The surface this nanobody covers is a turn and a neighbouring stretch of loop and strand on a thermonuclease family protein from Hyphomicrobiales. It mixes acidic and hydrophobic side chains with exposed backbone and a flanking arginine.

Target: MPICNHGRRINCVVDGDTIWVDGEKIRLDSINAPEVQGRCDRERVLAARATERLSGLLSADAFEIARKGKDRYDRTLARVTISGRDVGTTLIGEGLAHAWHGQKRSWCSGP

Starting nanobody: QVQLVESGGGLVQAGGSLTLSCVASGRTYSINAMGWFRQAPGKEREFVAAISRSYKRTNYADSVKGRFTISRDDAKNTVYLQMNSLKPEETAVYYCAAFSVYGRRLENLKPKYWGQGTQVTVSS

Predicted structure:
């Protein structure tokens, strides 16, 4: 699944926790990726890496979307799995996302 | 948790037309695409057509392109297969199918849910 560019967003990766699938905007549930417009260089670099990694993961033959509802911005909250493996868990394990526990963790205070 | 009920099968003359319908019930939130497969006597079940949930992206088996049209009414959780210029070799049981996975080529996906099938017979 390519990274989103100019034009209509139908099937593309926006960033490390947001994608478009067949015209539906999907937010990966219970994780936070680094922000593309992050306040430090480390966060901005990790955001690019997370985006590219998610794009690569979703270039597999098939993935499942387990929808959990919509947020106030009309995004579908969902878990996305490939062969039974949650892509959100993969990103967390690679240091490209944090598990969400009610507030954001900083990307700018560490090695 | 998803039930699929087909209708519209029957007997038709070669060159004729027929519309199949499939209504999904119980749950539509878990379905990413719906489609049709068919099984002729003594043959394996084969892909016919599928349509995705949101953008209405379609895929067709090469043997039916230009003659068959799949469409979807999301308000009714219903998928339709318009079959035109029917041939005797298209005699088969037609099965509605629902997919819980996303893939670029819908013909390569394995359905999670199946209907009971509806007989289509094309007389020569």
């Amino acid at each position: 699944m390519p990274i989103c560019n100019h034009g209509r967003r139908i099937n593309c990766v926006v960033d490390g926790d947001t994608i478009w699938v067949d015209g539906e905007k999907i937010r990966l549930d219970s994780i936070n990726a680094p922000e593309v417009q992050g306040r430090c260089d480390r966060e901005r670099v990790l955001a690019a890496r997370a985006t590219e990694r998610l794009s690569g993961l979703l270039s597999a033959d098939a993935f499942e979307i387990a929808r959990k509802g919509k947020d106030r911005y009309d995004r579908t909250l969902a878990r996305v799995t490939i062969s039974g493996r949650d892509v959100g868990t993969t990103l967390i394990g690679e240091g490209l996302a944090h598990a969400w526990h009610g507030q954001k963790r900083s990307w700018c205070s560490g090695p | 948790q998803v039930q699929l009920v087909e209708s519209g099968g029957g007997l038709v003359q070669a060159g004729g037309s027929l519309t199949l319908s499939c209504v999904a019930s119980g749950r539509t939130y878990s379905i990413n695409a719906m489609g049709w497969f068919r099984q002729a006597p003594g043959k394996e079940r084969e892909f016919v057509a599928a349509i995705s949930r949101s953008y209405k992206r379609t895929n067709y088996a090469d043997s039916v392109k230009g003659r068959f049209t799949i469409s979807r009414d999301d308000a009714k959780n219903t998928v339709y297969l318009q079959m035109n210029s029917l041939k005797p070799e298209e005699t088969a049981v037609y099965y509605c199918a629902a997919f819980s996975v996303y893939g670029r080529r819908l013909e390569n996906l394995k359905p999670k849910y199946w209907g009971q099938g509806t007989q289509v017979t094309v007389s020569s």

All structures and effects on binding here are computed estimates, presumably reasonable but never measured. Residues are numbered sequentially along each chain, not by an antibody scheme. Mutations are always in the binder, and each variant is built on and compared with the incumbent, the best design so far.

## Variant 1: Y102D

Tyr102 in CDR3 lies against target Met1, Asn11, Val21, Asp22 and Phe63, hydrogen bonding to Asn11 and pairing backbones with Phe63. Y102D is predicted to weaken binding. No reliable pose emerges, plausibly because a carboxylate suits neither the target's hydrophobic patch nor its Asp22.

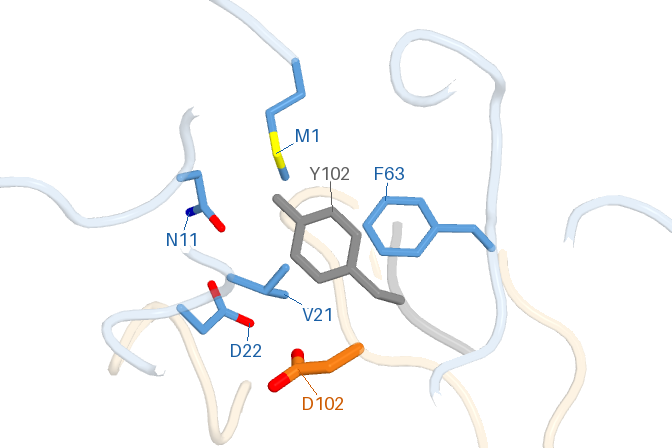
Y102D laid onto the earlier pose, with the old side chain gray, the new one orange, and target Met1, Asn11, Val21, Asp22 and Phe63 blue. Each close-up shows one of several predicted models, with close polar atoms joined by dashes; the discussion ignores those that don't recur across predictions.

## Variant 2: R53E, R104K

Arg53 in CDR2 rests against the like-charged target Arg67, while Arg104 in CDR3 grazes target Asp61. With R53E and R104K, the modelled interaction gets weaker. The binder's placement becomes uncertain, so contacts cannot explain why removing an apparent repulsion fails to pay here.

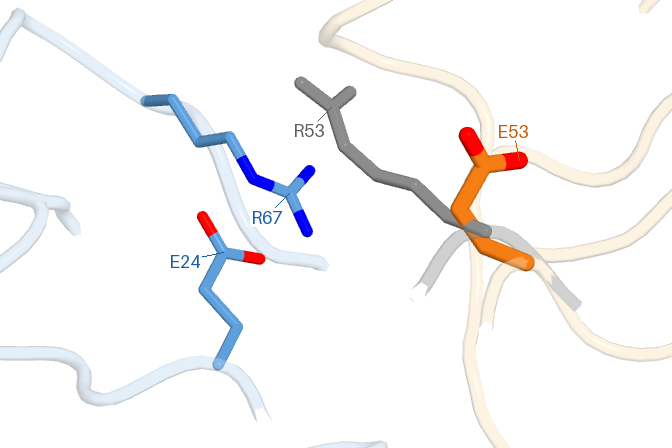
R53E with target Glu24 and Arg67.

## Variant 3: Y29F, S100D, Y102L

Tyr29 in CDR1 leans on target Arg67 and bonds to it through the backbone. Binder Ser100 brushes target Glu64 and Ile65, and Tyr102 covers the hydrophobic patch. The variant is expected to be a weaker binder and has no dependable pose. An aspartate near target Glu64 could be repelled, but its effect is not isolated.

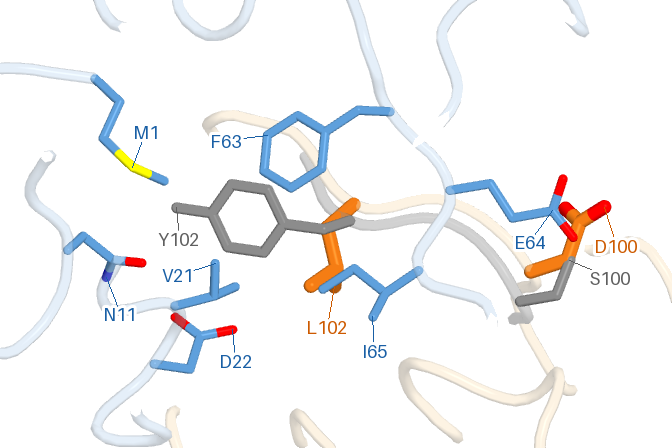
Y102L and S100D with target Met1, Asn11, Val21, Asp22, Phe63, Glu64 and Ile65.

## Variant 4: I31W

Ile31 in CDR1 makes no consistent contact with the target. Replacing it with tryptophan is predicted to be harmful. The complex is no longer well defined; the large ring may disturb the loop, though no contact shows this.

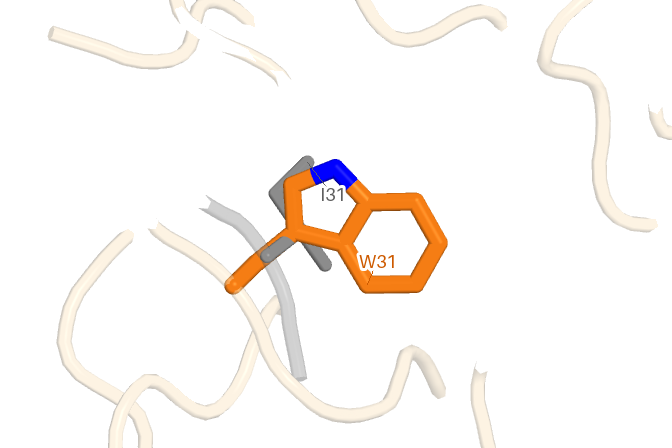
I31W, with no target residue near enough to draw.

## Variant 5: Y55F, S100G, Y102H

Tyr55 in CDR2 sits against target Ile10 and Asp22, pairing backbones with the latter. It loses its hydroxyl, while Ser100, near target Glu64, becomes glycine and Tyr102, on the patch, becomes histidine. Predicted binding weakens, and the pose is unresolved. A looser CDR3 or a more polar residue on the patch could contribute.

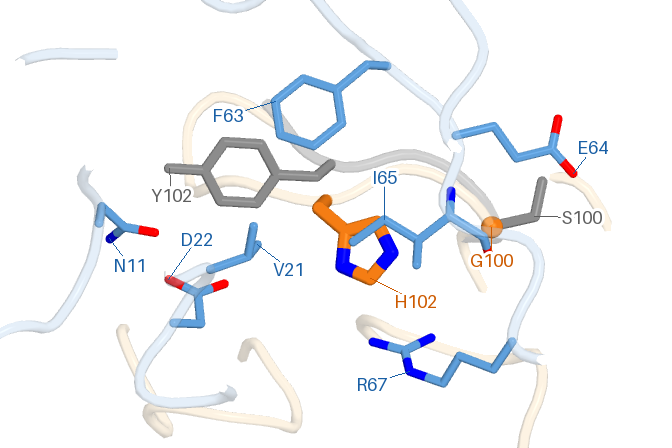
Y102H and S100G laid onto the earlier pose, with target Asn11, Val21, Asp22, Phe63, Glu64, Ile65 and Arg67.

## Variant 6: N32K, G103M

Asn32 in CDR1 hydrogen bonds to target Arg67, and Gly103 in CDR3 just reaches target Asp61 and Ala62. Together the mutations are predicted to weaken binding. Without a trustworthy pose the cause is open: lysine may repel the arginine, or methionine may crowd the loop.

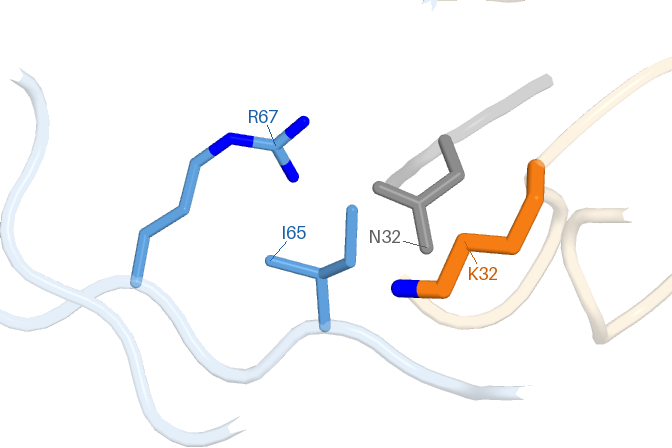
N32K with target Ile65 and Arg67.

## Variant 7: Y29D, S54N

Binder Tyr29 lies along target Arg67, and Ser54 in CDR2 touches target Asp22. The modelled interaction gets stronger, making this variant the incumbent. Asp29 keeps the backbone hydrogen bond to target Arg67, Asn54 only skims target Asp22 and Glu24, and binder Tyr55 loses its backbone pairing. The contacts do not explain the gain, although negative charge near a basic stretch of the target may help.

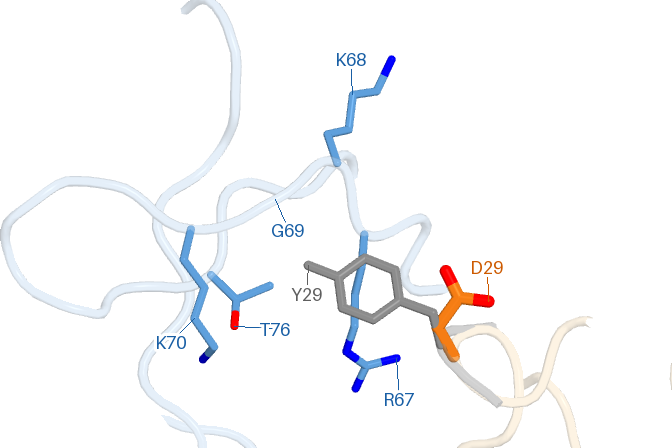
Y29D with target Arg67, Lys68, Gly69, Lys70 and Thr76.

## Variant 8: R57N, V101Y

Arg57 in CDR2 forms a salt bridge with target Asp22, and Val101 in CDR3 nestles against target Ala62, Phe63 and Glu64. This pair of mutations is expected to give a much weaker binder. No clear pose remains. The bridging charge is gone and tyrosine may be too bulky for the valine's place, but the two effects cannot be separated.

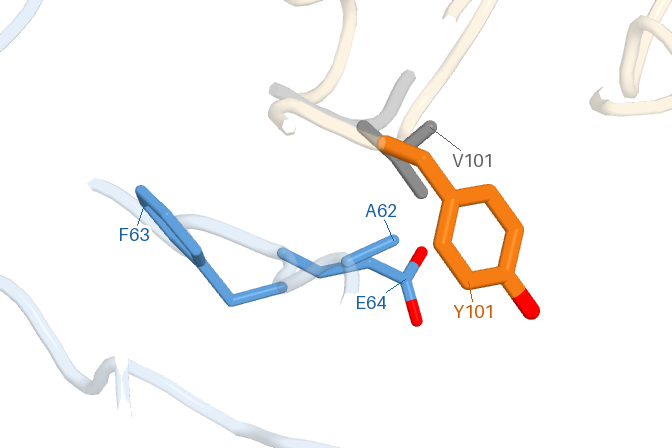
V101Y with target Ala62, Phe63 and Glu64.

## Variant 9: D29W, R104Y

Aromatic residues replace Asp29, whose backbone bonds to target Arg67, and Arg104, which lightly touches target Met1, Pro2 and Asp61. The modelled interaction gets far weaker, with no settled placement. Each mutation removes a charge opposite to one nearby on the target, which may account for the loss.

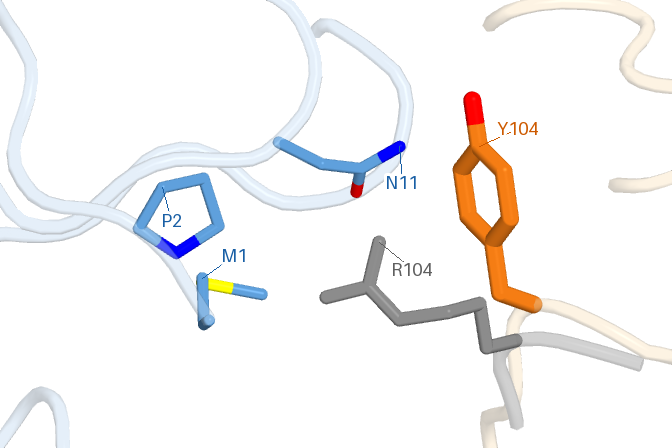
R104Y laid onto the earlier pose, with target Met1, Pro2 and Asn11.

## Variant 10: S52T

Ser52 in CDR2 rests on target Asp22, and S52T adds a methyl group. This is predicted to strengthen binding and is carried forward. Thr52 keeps the contact, binder Asn54 gains a hydrogen bond to the backbone of target Gly23, and binder Tyr55 again pairs backbones with target Asp22. The branched side chain probably steadies CDR2 against the turn.

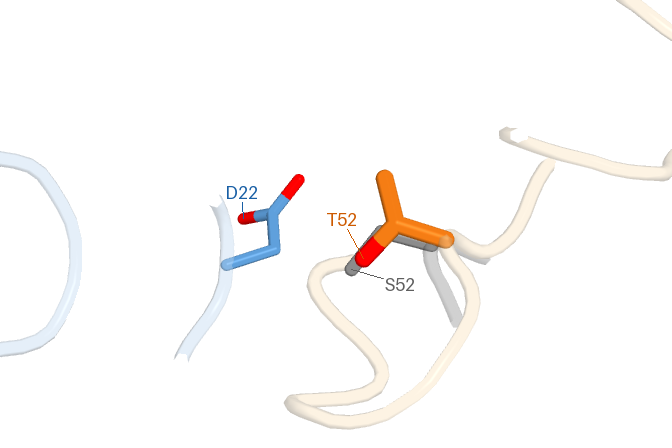
S52T with target Asp22.

## Variant 11: T52N, N54Y, Y102S

In the binder, Thr52 touches target Asp22, Asn54 bonds to the backbone of target Asp22 and Gly23, and Tyr102 fills the hydrophobic patch. Changing all three is predicted to be very harmful. The binder cannot be placed reliably, perhaps because its fit to both turn and patch is disturbed.

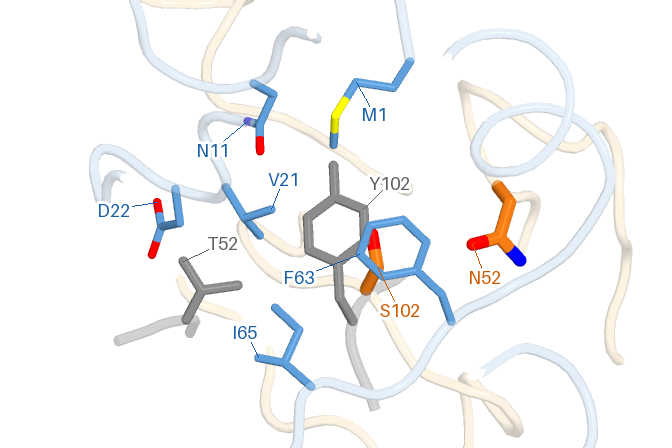
Y102S and T52N with target Met1, Asn11, Val21, Asp22, Phe63 and Ile65.

## Variant 12: N32E, R57S, Y102I

Binder Asn32 hydrogen bonds to target Arg67, Arg57 bridges to target Asp22, and Tyr102 reaches across the patch to target Met1 and Asn11. The variant is expected to be a much stronger binder and becomes the incumbent.

Glu32 now forms a salt bridge with target Arg67, on which binder Arg53 no longer rests. Ile102 gives up target Met1 and Asn11 but keeps Val21, Asp22 and Phe63, including the backbone pairing. Ser57 hardly reaches target Asp22, which gains hydrogen bonds from binder Thr52 and the backbone of Arg53 and Asn54. Better charge pairing and a closer seat for CDR2 are likely reasons, though no single mutation can take the credit.

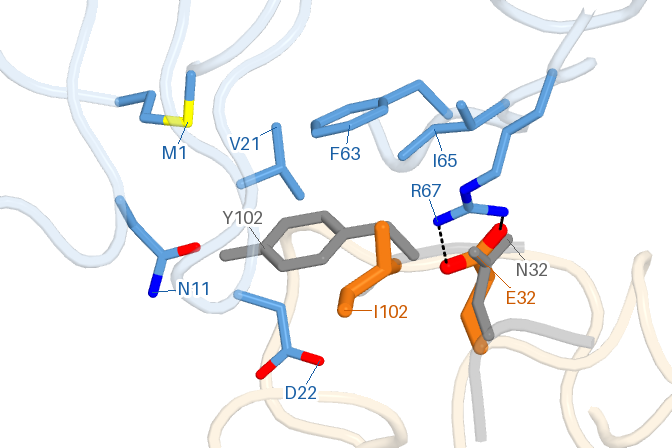
Y102I and N32E with target Met1, Asn11, Val21, Asp22, Phe63, Ile65 and Arg67.

## Variant 13: R104W

Binder Arg104 now hydrogen bonds to the backbone of target Ser59 and Ala60 and lies along Ala60, Asp61 and Ala62. R104W is predicted to weaken binding. Tryptophan settles on target Met1 and Pro2 instead, and binder Leu109 meets target Ala62. This packing apparently cannot replace the arginine's hold on the backbone at the end of a helix.

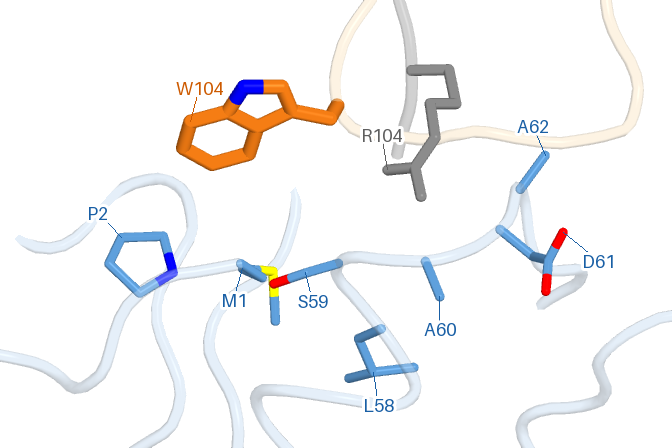
R104W with target Met1, Pro2 and Leu58 through Ala62.

## Variant 14: Y55E

Binder Tyr55 contacts target Arg8, Ile10 and Asp22, hydrogen bonding to Arg8 and, through its backbone, to Asp22. Y55E is predicted to be harmless but no real gain, so the incumbent stays. Glu55 only grazes target Asp22, while binder Lys56 picks up target Ile10 and a backbone bond to Asp22. That substitution by a neighbour may offset the lost contacts.

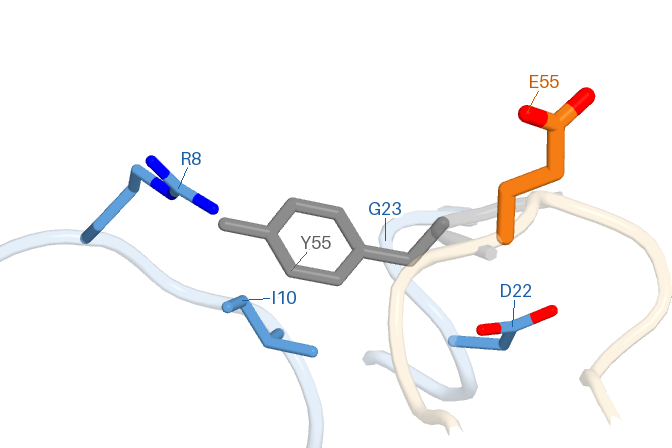
Y55E with target Arg8, Ile10, Asp22 and Gly23.

## Variant 15: R53Q, N54G, G103F

Binder Arg53 and Asn54 make backbone hydrogen bonds to target Asp22, and the asparagine also grips the turn's backbone. Gly103 brushes target Leu58 and Phe63. With these mutations the modelled interaction gets much weaker.

Gln53 loses its bond, Gly54 keeps only its backbone one, and Phe103 presses on target Asp61 and Ala62. Binder Arg104 loses its bonds to target Ser59 and Ala60. Disrupted hydrogen bonding in both loops probably outweighs the added packing.

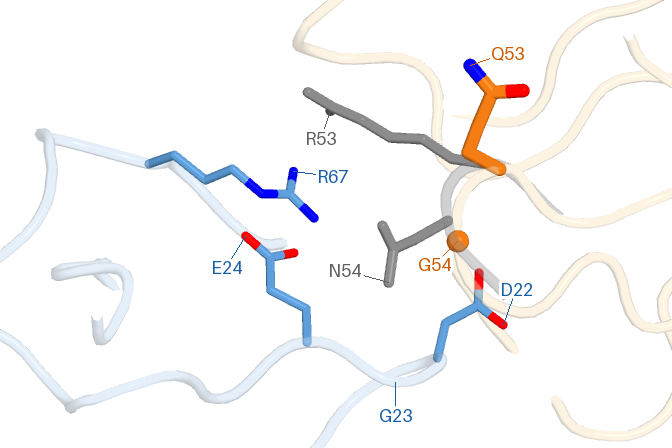
N54G and R53Q with target Asp22, Gly23, Glu24 and Arg67.

## Variant 16: S100V, R104S

In the incumbent, Ser100 hydrogen bonds to target Glu64 and Arg104 holds the backbone of target Ser59 and Ala60. A far weaker binder is expected from replacing both. Val100 has no lasting contact, Ser104 merely skims target Gly23, and binder Asn54 loses its bond to that glycine. Losing polar anchors on either side of the CDR3 tip likely lets the binder shift.

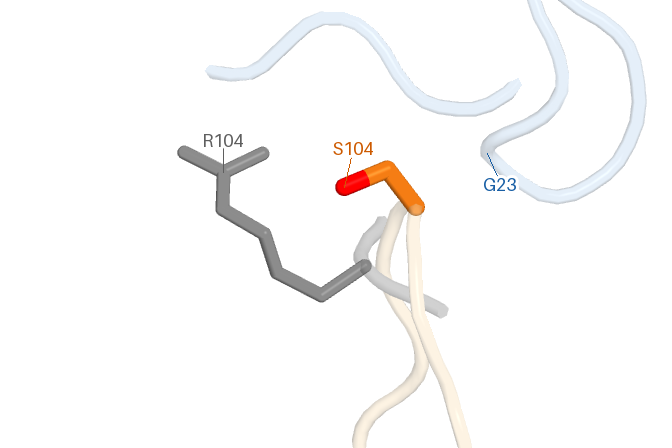
R104S with target Gly23, the old binder laid onto the new pose.

## Variant 17: T52R, S100R, V101M

Longer side chains replace Thr52 and Ser100, which hydrogen bond to target Asp22 and Glu64 respectively, and Val101, which lies on target Ala62 through Glu64. The combination is predicted to weaken binding greatly.

Arg52 forms a salt bridge with target Asp22, but binder Arg53 and Asn54 lose their hydrogen bonds to it. Arg100 scarcely meets the target, and Met101 loses target Phe63. These close-fitting positions seem to have little room for bulk, even with complementary charge.

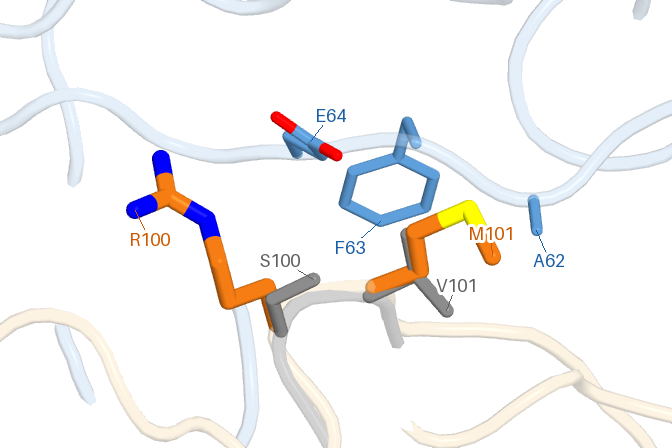
V101M and S100R with target Ala62, Phe63 and Glu64.

## Variant 18: I102L

Binder Ile102 contacts target Val21, Asp22 and Phe63. Its isomer leucine leaves predicted binding about the same and is not kept. Leu102 retains only the packing and backbone pairing with target Phe63, while binder Arg104 trades its bond to target Ser59 and some packing for a salt bridge with target Asp61. Either aliphatic side chain seems sufficient here.

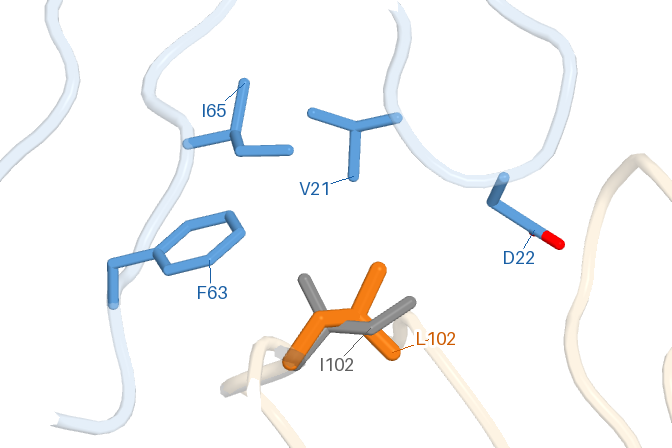
I102L with target Val21, Asp22, Phe63 and Ile65.

## Variant 19: N54R

Binder Asn54 sits on target Asp22 and bonds to the backbone there and at Gly23. With N54R the modelled interaction is essentially unchanged, and the incumbent stands. Arg54 keeps its own backbone bond to target Asp22 and bridges to target Glu24. Losing the asparagine's side-chain bonds and approaching target Arg67 may cancel that gain.

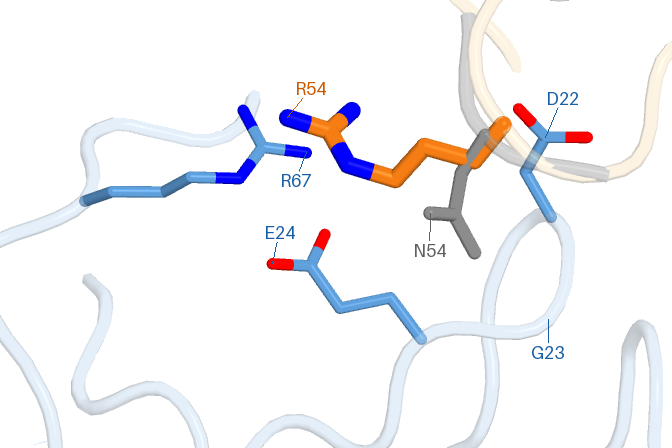
N54R with target Asp22, Gly23, Glu24 and Arg67.

## The resulting design

The best design is variant 12, which carries Y29D, N32E, S52T, S54N, R57S and Y102I. Its interface is confidently modelled, and it is expected to be a much stronger binder than the starting nanobody.

Final sequence: QVQLVESGGGLVQAGGSLTLSCVASGRTDSIEAMGWFRQAPGKEREFVAAITRNYKSTNYADSVKGRFTISRDDAKNTVYLQMNSLKPEETAVYYCAAFSVIGRRLENLKPKYWGQGTQVTVSS

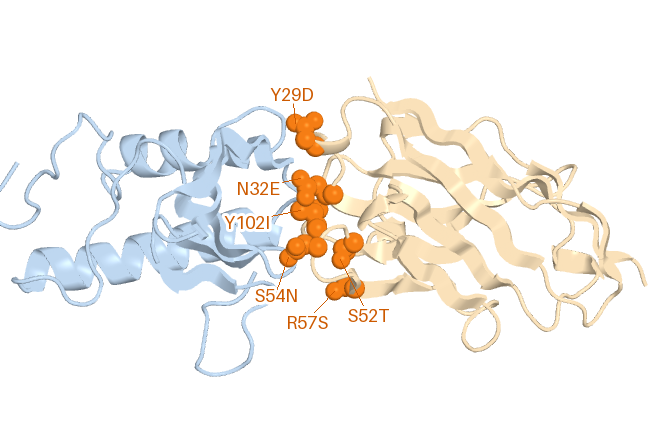
The whole final complex, with the target pale blue, the binder pale orange and side chains that differ from the start as orange spheres.

## What the target wants

At the target's Asp22 and Gly23 turn, the predictions favor a close hydrogen-bond network from CDR2, with threonine at binder position 52 and the following backbone within reach. A salt bridge to that aspartate appears unnecessary. There is some latitude nearby, since binder position 54 tolerates arginine and 55 tolerates glutamate.

Along target Ser59 to Glu64, they favor a CDR3 with a small hydrogen-bonding residue at 100, compact valine at 101, isoleucine or leucine at 102, and arginine at 104. Near target Arg67, they favor acidic residues at binder positions 29 and 32, although both arrive alongside other mutations.

The clearest things to avoid, each predicted to be harmful alone, are aspartate at 102 and tryptophan at 31 or 104. Lysine at 32 and bulky side chains at 52, 100, 101 or 103 also look unfavorable, but that evidence comes only from combined mutations.